# Side-chain substitutions in a minibinder against a ribosomal-protein-alanine N-acetyltransferase

Target, ribosomal-protein-alanine N-acetyltransferase from a Candidatus Bathyarchaeota archaeon (possibly one domain): MSEEKNIVIEEATEKDLEAIIDIEKSSFPEYPYSIEIFKTLLKEYGRYFLVSKIKGRVIGYACGRIFREKFGEIISIAVAPDFRRRGIGRRLMLELESRFKNDSIKFTRLEVSVKNDVAIKFYESLGYEIFKLTKNYYPDGSDAFTMIKFLEEHEGLSDLGLRRVK

Starting binder, 77 residues: KKYTDEQLKVLLDTVEENVEEMDEEDAVENYLGTFFFALKSGNKEYLEKAIEKVAKVIEDPEERERIVDELYELMNQ

Here is the predicted structure of the unmutated complex.
């Protein structure tokens, strides 16, 4: 009998950290973030630290922070291998972006290895665009793209052509 | 028009607020990123602002001239 439980997205708690670390290590085996980094993000930016669950089982996470009250940073996102390609990563990202937007953050930023075509295409499908290249970003000397997405639509009189410049 | 004037201003201002912590290569890459976002919008004002900023951070005059000429060529396509 297949399980029909809906996937739930909610804020992470400390009880989720072991499962998050397991997913992080399986997803980023070369340079996984430490548990101490995740503990810090949870404590300081818990509003931007999400898990996806099925019947209480953590099957994915996304975490971020606000940098200098200017923009949101996506620090890490991963989905457990058996649950990939089901839209879970997209749901995690959209919920995280909604939280940034509701907190008046204008855009989000992330870094991704130039070698990770799957992740780059995933972010492009969400509306991220490559902003710049950073050479030798990773310990193995590989490069990263910085990708950016604007979250807030400009409102006002622009649709009437009455916009004043300067 | 991919990006509004306000969005391009936010990007440029963010780069400006952090540029003192950047070496030359990083500063150039950030201003080039702003240029290409402005290019996608056909925003001449921000295209010219980004070119000016790129020119200011490049110390080598020959490299500065070469890069600035390339950016103007791109702007006029």

The site lay mainly on the target's β-strands, where F71, F107, F131, I148 and F150 formed a hydrophobic patch bordered by charged residues, including R68, K70, E129 and K132. The binder met it with two helices and an N-terminal loop. Below, residues numbered up to 40 are the binder's, and higher numbers are the target's.

All structures and binding outcomes were computed, and none was checked by experiment. Each mutant was made from, and compared with, the best design so far, called the baseline.

## The hydrophobic patch

The first mutant combined V10I and T34V, and its predicted binding was stronger. In helix 1, V10 had packed against the target's F107, and the longer isoleucine reached K106 as well. In helix 2, T34 had only grazed F131, whereas valine rested against it. Valine resembles threonine with a methyl in place of the hydroxyl, which plausibly suited an aromatic neighbour. Neither substitution could be credited separately, and both entered the baseline.

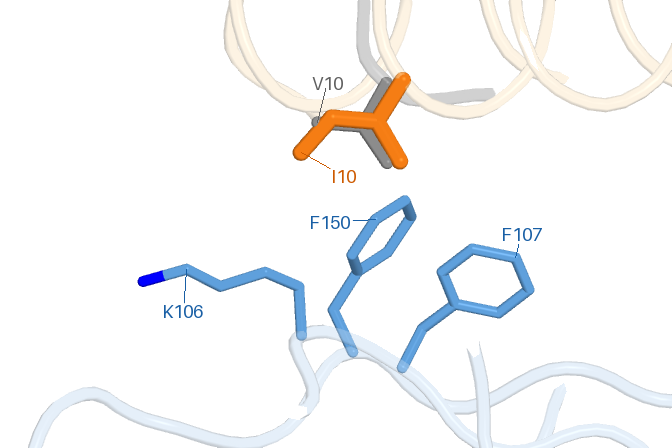
V10I is shown with the target's K106, F107 and F150, with the old side chain gray, the new one orange and target residues blue. Only one of the repeated predictions is pictured each time, with dashes for its possible hydrogen bonds; the text goes by what most predictions agree on, which may be fewer bonds.

Pairing N30S with F37W left the modelled interaction about the same. N30 had lain against the target's K132, and serine formed a hydrogen bond to it. F37 had packed on I130 and F131, while tryptophan also reached E129 and I148 and hydrogen-bonded to the I130 backbone. Elsewhere, the binder's I10 gained contact with F150 and T14 with F107, but L11 left F107 and the K2–E129 salt bridge was lost. The baseline was kept.

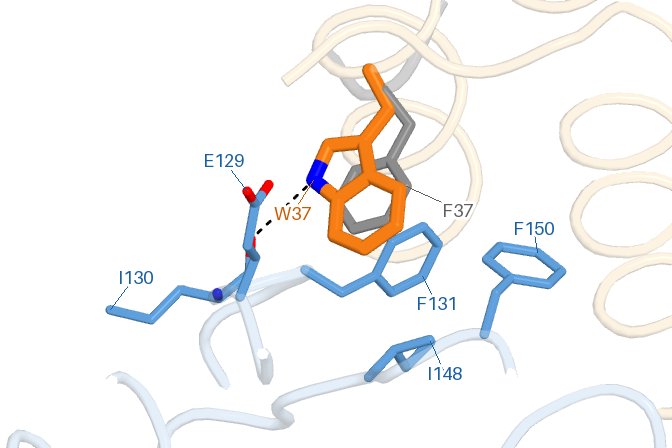
F37W is shown with the target's E129, I130, F131, I148 and F150.

With E17D and F37W together, the predicted effect was negative. Aspartate preserved the salt bridge from position 17 to the target's K70 and added a backbone hydrogen bond with R68. Tryptophan made its earlier contacts and extended to F150, while the binder's K2 again lost E129. The added contacts did not account for the decline.

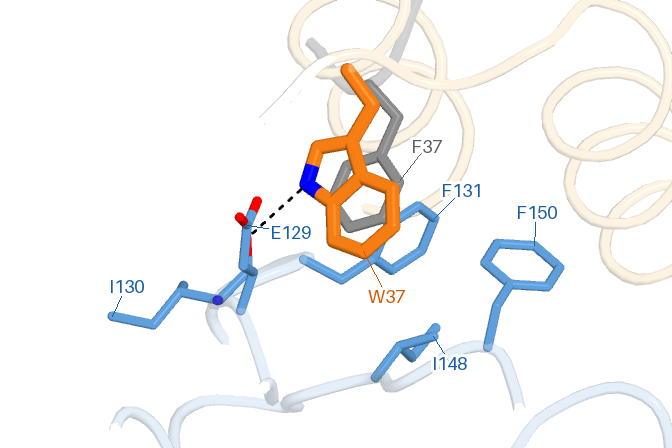
F37W, from the mutant with E17D, appears beside the target's E129, I130, F131, I148 and F150.

F37W alone also made predicted binding weaker. The indole again spread beyond I130 and F131 to E129, I148 and F150 and bonded to the I130 backbone, and the K2 salt bridge again disappeared. The larger ring may have disturbed the fit around the target's E129. Touching more of the target was therefore no guarantee of a better design.

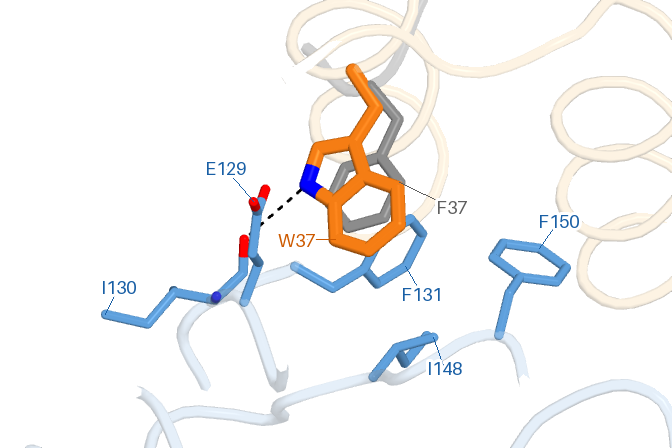
The single substitution F37W is drawn among the target's E129, I130, F131, I148 and F150.

A mutant carrying K1M and F37W was likewise less likely to bind, by the model. K1 had made no lasting contact with the target, and methionine only brushed E129. Tryptophan behaved as it had alone, with the same loss of the K2 salt bridge, so the altered terminus did not rescue it.

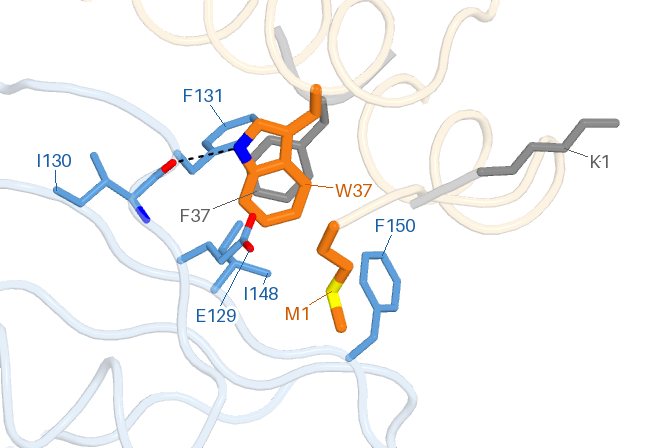
F37W and K1M are shown with the target's E129, I130, F131, I148 and F150.

L11F with V34Y made the modelled interaction far weaker. L11 had packed against the target's F107 and F150, and V34 against F131, but the mutant could not be placed reliably on the target. Aromatic rings at both positions may have crowded the patch, although the contribution of each remained unknown.

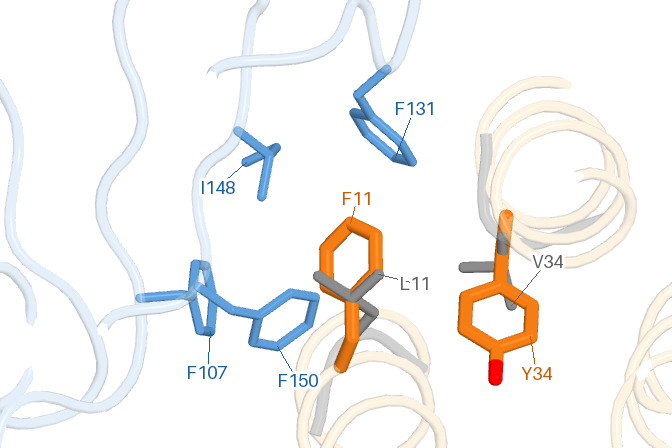
L11F and V34Y are drawn with the target's F107, F131, I148 and F150.

## The patch margins and the N-terminal segment

On its own, E17D had no clear effect on predicted binding. The shorter aspartate still formed the salt bridge with the target's K70, suggesting that the flexible lysine could accommodate either acid. This also pointed to tryptophan as the source of the decline when E17D accompanied F37W. The baseline retained E17.

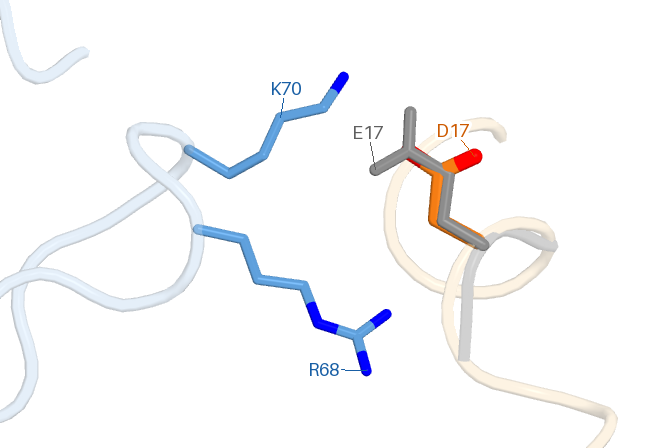
E17D is shown beside the target's R68 and K70.

Predicted binding weakened when E29D was combined with F37L. E29 had rested against the target's K132, whereas aspartate only skimmed K132 and L133. Leucine kept contact with F131 but lost I130, and the K2–E129 salt bridge was absent. Both replacements were smaller and may have left helix 2 less well supported.

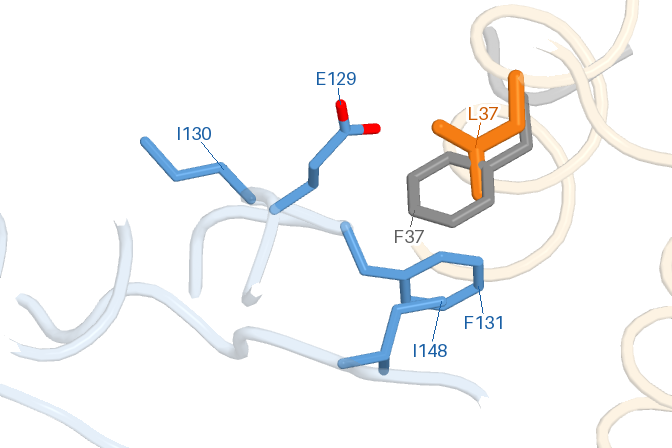
F37L appears with the target's E129, I130, F131 and I148.

The loop substitutions K2H and Y3S had a strongly negative predicted effect. K2 had formed a salt bridge with the target's E129, and Y3 had hydrogen-bonded to E129 while packing against F150. Neither histidine nor serine held a stable contact. New packing of I10 on F150 and F37 on I148 did not compensate, suggesting that the loop had helped anchor this end of the binder.

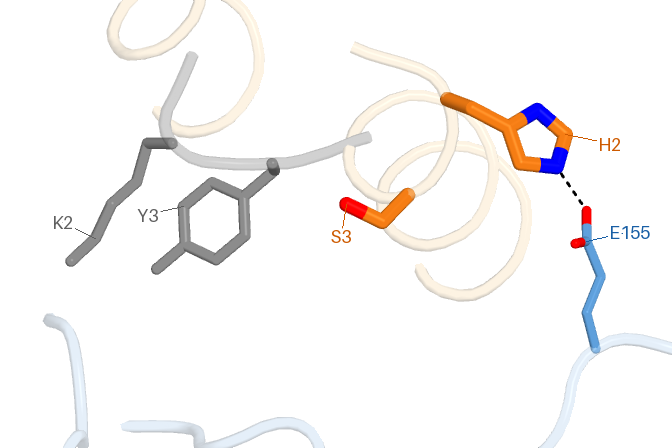
Y3S and K2H are shown with the target's E155, with the old binder laid onto the new pose.

Q7F alone left the binder much less likely to bind, by the model. Glutamine had lain against the target's F150, and with phenylalanine no dependable binding arrangement emerged. An aromatic neighbour was evidently not reason enough to add a ring. The rigid, nonpolar side chain may have fitted poorly at this margin, but there were no reliable contacts to confirm that.

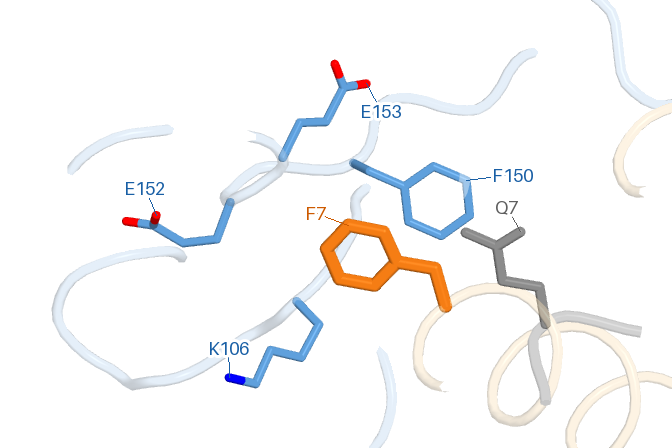
Q7F is drawn near the target's K106, F150, E152 and E153.

For L11D with F37Y, predicted binding was far weaker. The binder's position on the target became uncertain, where L11 had previously packed on F107 and F150, and F37 on I130 and F131. Burying aspartate among phenylalanines would be costly because its charge would lose water without gaining a partner. That was a plausible cause, though the added tyrosine hydroxyl could also have contributed.

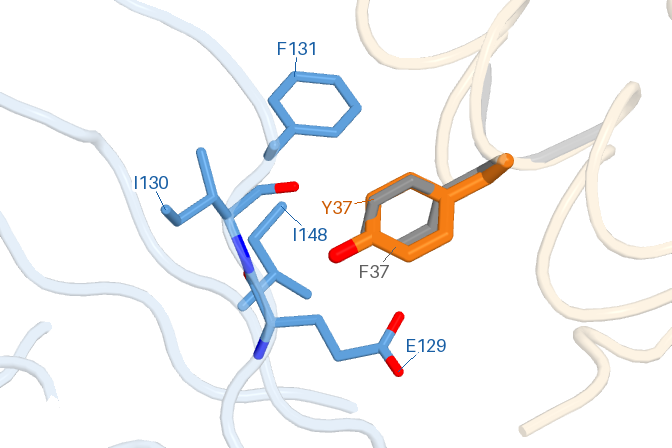
F37Y is shown with the target's E129, I130, F131 and I148, with the mutant laid onto the earlier design's pose.

## The charged rim and adjoining residues

N30S by itself strengthened the modelled interaction. Asparagine had simply packed against the target's K132, whereas serine made a hydrogen bond to it. A small polar side chain seemed to suit this spot, supplying a partner with little bulk. In the earlier pairing, its benefit had probably been offset by F37W. S30 joined I10 and V34 in the baseline.

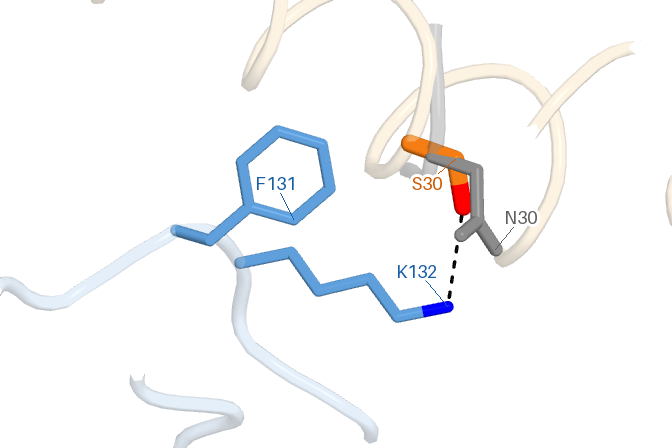
N30S is shown next to the target's F131 and K132.

The combination of E21M and F37H was much less likely to bind, by the model. Methionine lost the salt bridge that E21 had made with the target's R68 and found no stable replacement. Histidine still packed on F131 but traded packing on I130 for a hydrogen bond to its backbone. The K2–E129, I10–K106 and N18–R68 contacts also disappeared. The smaller, more polar ring may have suited the patch poorly, but losses across the interface prevented assigning a single cause.

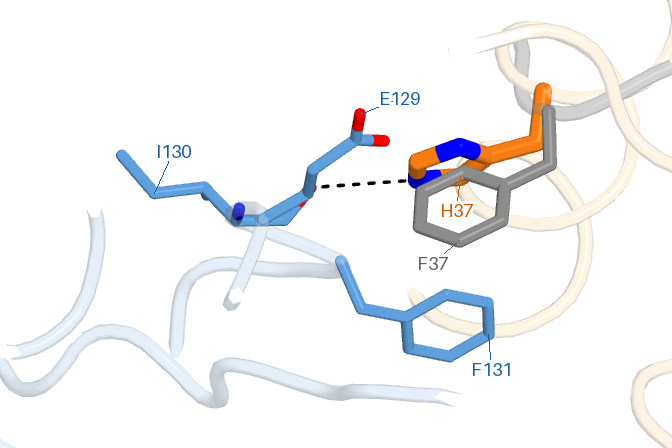
F37H is drawn with the target's E129, I130 and F131.

With K40R, the predicted effect was roughly neutral. Arginine maintained the salt bridge that lysine had made to the target's E129, so either positive side chain appeared acceptable. The binder's K2 lost its own bridge to E129 without an evident penalty, making that loss an incomplete explanation for the position 37 results. K40 was retained.

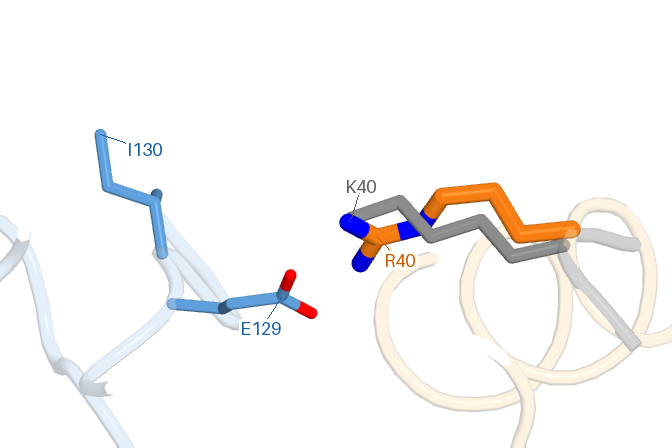
K40R appears beside the target's E129 and I130.

K2F together with E21Q also left predicted binding essentially unchanged. Phenylalanine gave up the salt bridge to the target's E129 and made no persistent contact. Glutamine only grazed R68, in place of the former salt bridge, and the binder's N18 lost its hydrogen bond to R68. These links thus appeared dispensable here. By inference, Y3S and F37H were the likelier causes of the earlier large declines, though neither was tested alone. The baseline did not change.

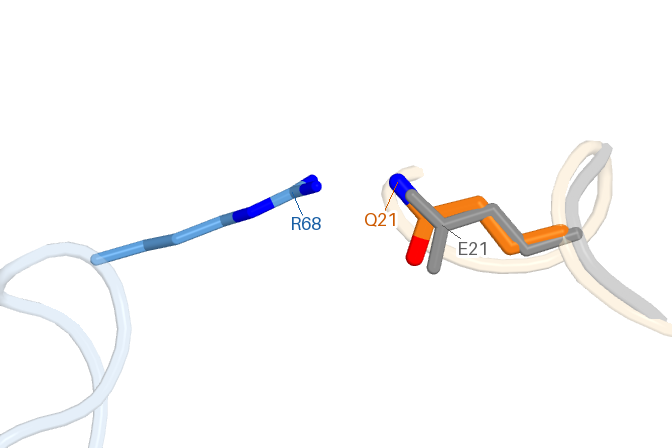
E21Q is shown with the target's R68.

The modelled interaction became far weaker with S30I. Isoleucine packed against the target's F131 and K132 but could not replace the serine hydrogen bond. The binder's D26 lost its salt bridge to K132, and L11 lost F107 and I148, although F37 gained I148 and F150. The branched, nonpolar side chain probably shifted the helices on the patch.

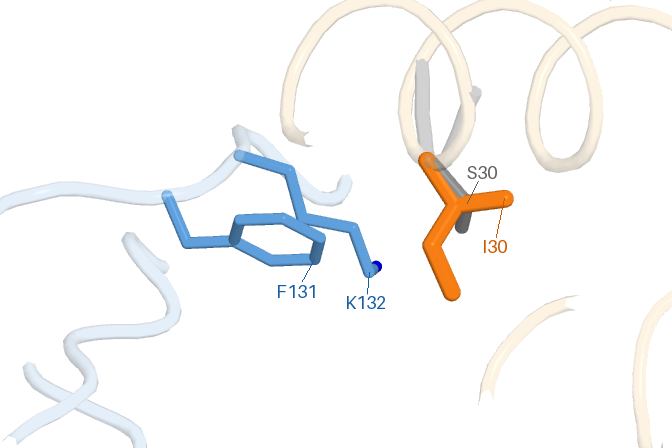
S30I is drawn against the target's F131 and K132.

I10R with E29W had a large negative predicted effect. I10 had packed against the target's K106 and F107, while E29 had only lightly touched F131, K132 and L133. The mutant yielded no trustworthy pose. Arginine would have brought positive charge near K106, and tryptophan would have replaced an acid near K132 with a bulky ring. Either could have been responsible.

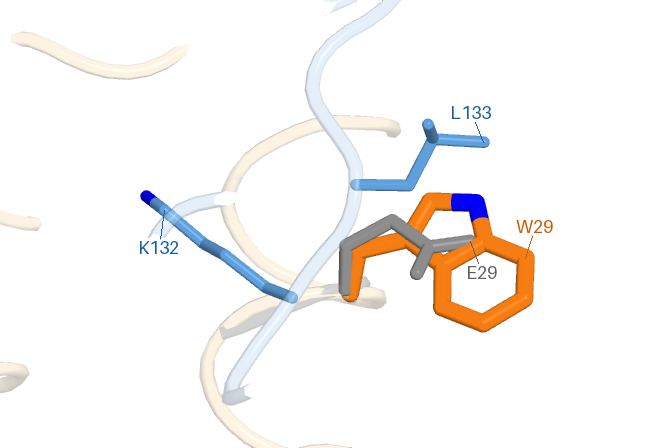
E29W is shown with the target's K132 and L133, with the mutant laid onto the earlier design's pose.

Predicted binding was far weaker for E17M with S30R. Methionine packed against the target's R68 and K70 but lacked the former salt bridge to K70. Arginine replaced the serine hydrogen bond with packing on K132 and put positive charge close to both K132 and R109. Repulsion there was a likely contributor, and the extra bulk echoed S30I, but the lost acid at position 17 could also have mattered.

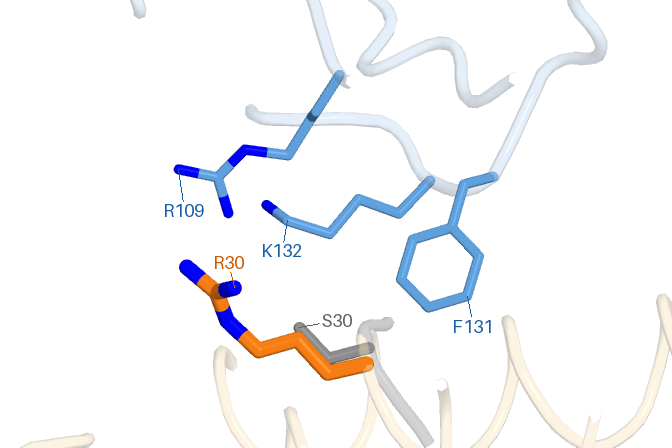
S30R appears with the target's R109, F131 and K132.

## The resulting interface

The best design carried V10I, N30S and T34V. Its predicted binding was stronger than that of the starting binder, and its interface was modelled with confidence.

Final binder: KKYTDEQLKILLDTVEENVEEMDEEDAVESYLGVFFFALKSGNKEYLEKAIEKVAKVIEDPEERERIVDELYELMNQ

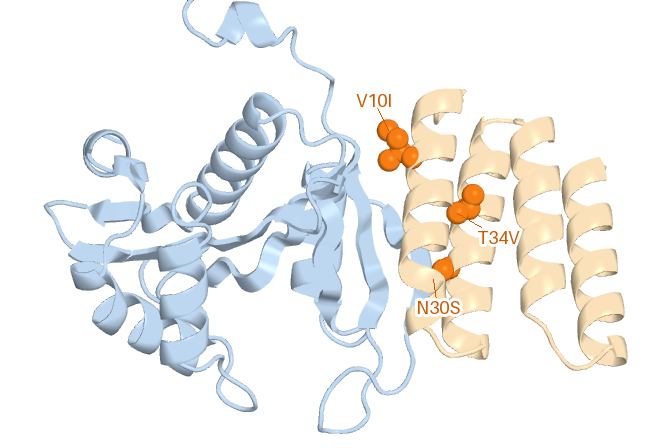
The whole final complex is shown with the target pale blue, the binder pale orange and the side chains that differ from the start as orange spheres.

The predictions favored moderately sized hydrophobic side chains over the target's patch. The binder's I10 and L11 covered F107, with L11 also reaching I148 and F150, while T14 met F71 and F107, and V15, V34 and F37 met F131. Phenylalanine was the preferred residue at position 37, where tryptophan alone was unfavorable and leucine, tyrosine and histidine appeared only in poorer double mutants. Near the target's F150, the predictions supported keeping Q7 and, less directly, Y3.

At the rim, they favored a small hydrogen-bonding residue at position 30, facing the target's K132 alongside the binder's D26. Either acid served at position 17 opposite K70, and either lysine or arginine at position 40 opposite E129. The salt bridges from the binder's K2 and E21 seemed less important.

The clearest things to avoid, by the model, were phenylalanine at position 7, isoleucine at 30 and tryptophan at 37. Paired substitutions also argued, less conclusively, against charge at 10 or 11, aromatic bulk at 11, 29 or 34, and positive charge facing the target's R109 and K132.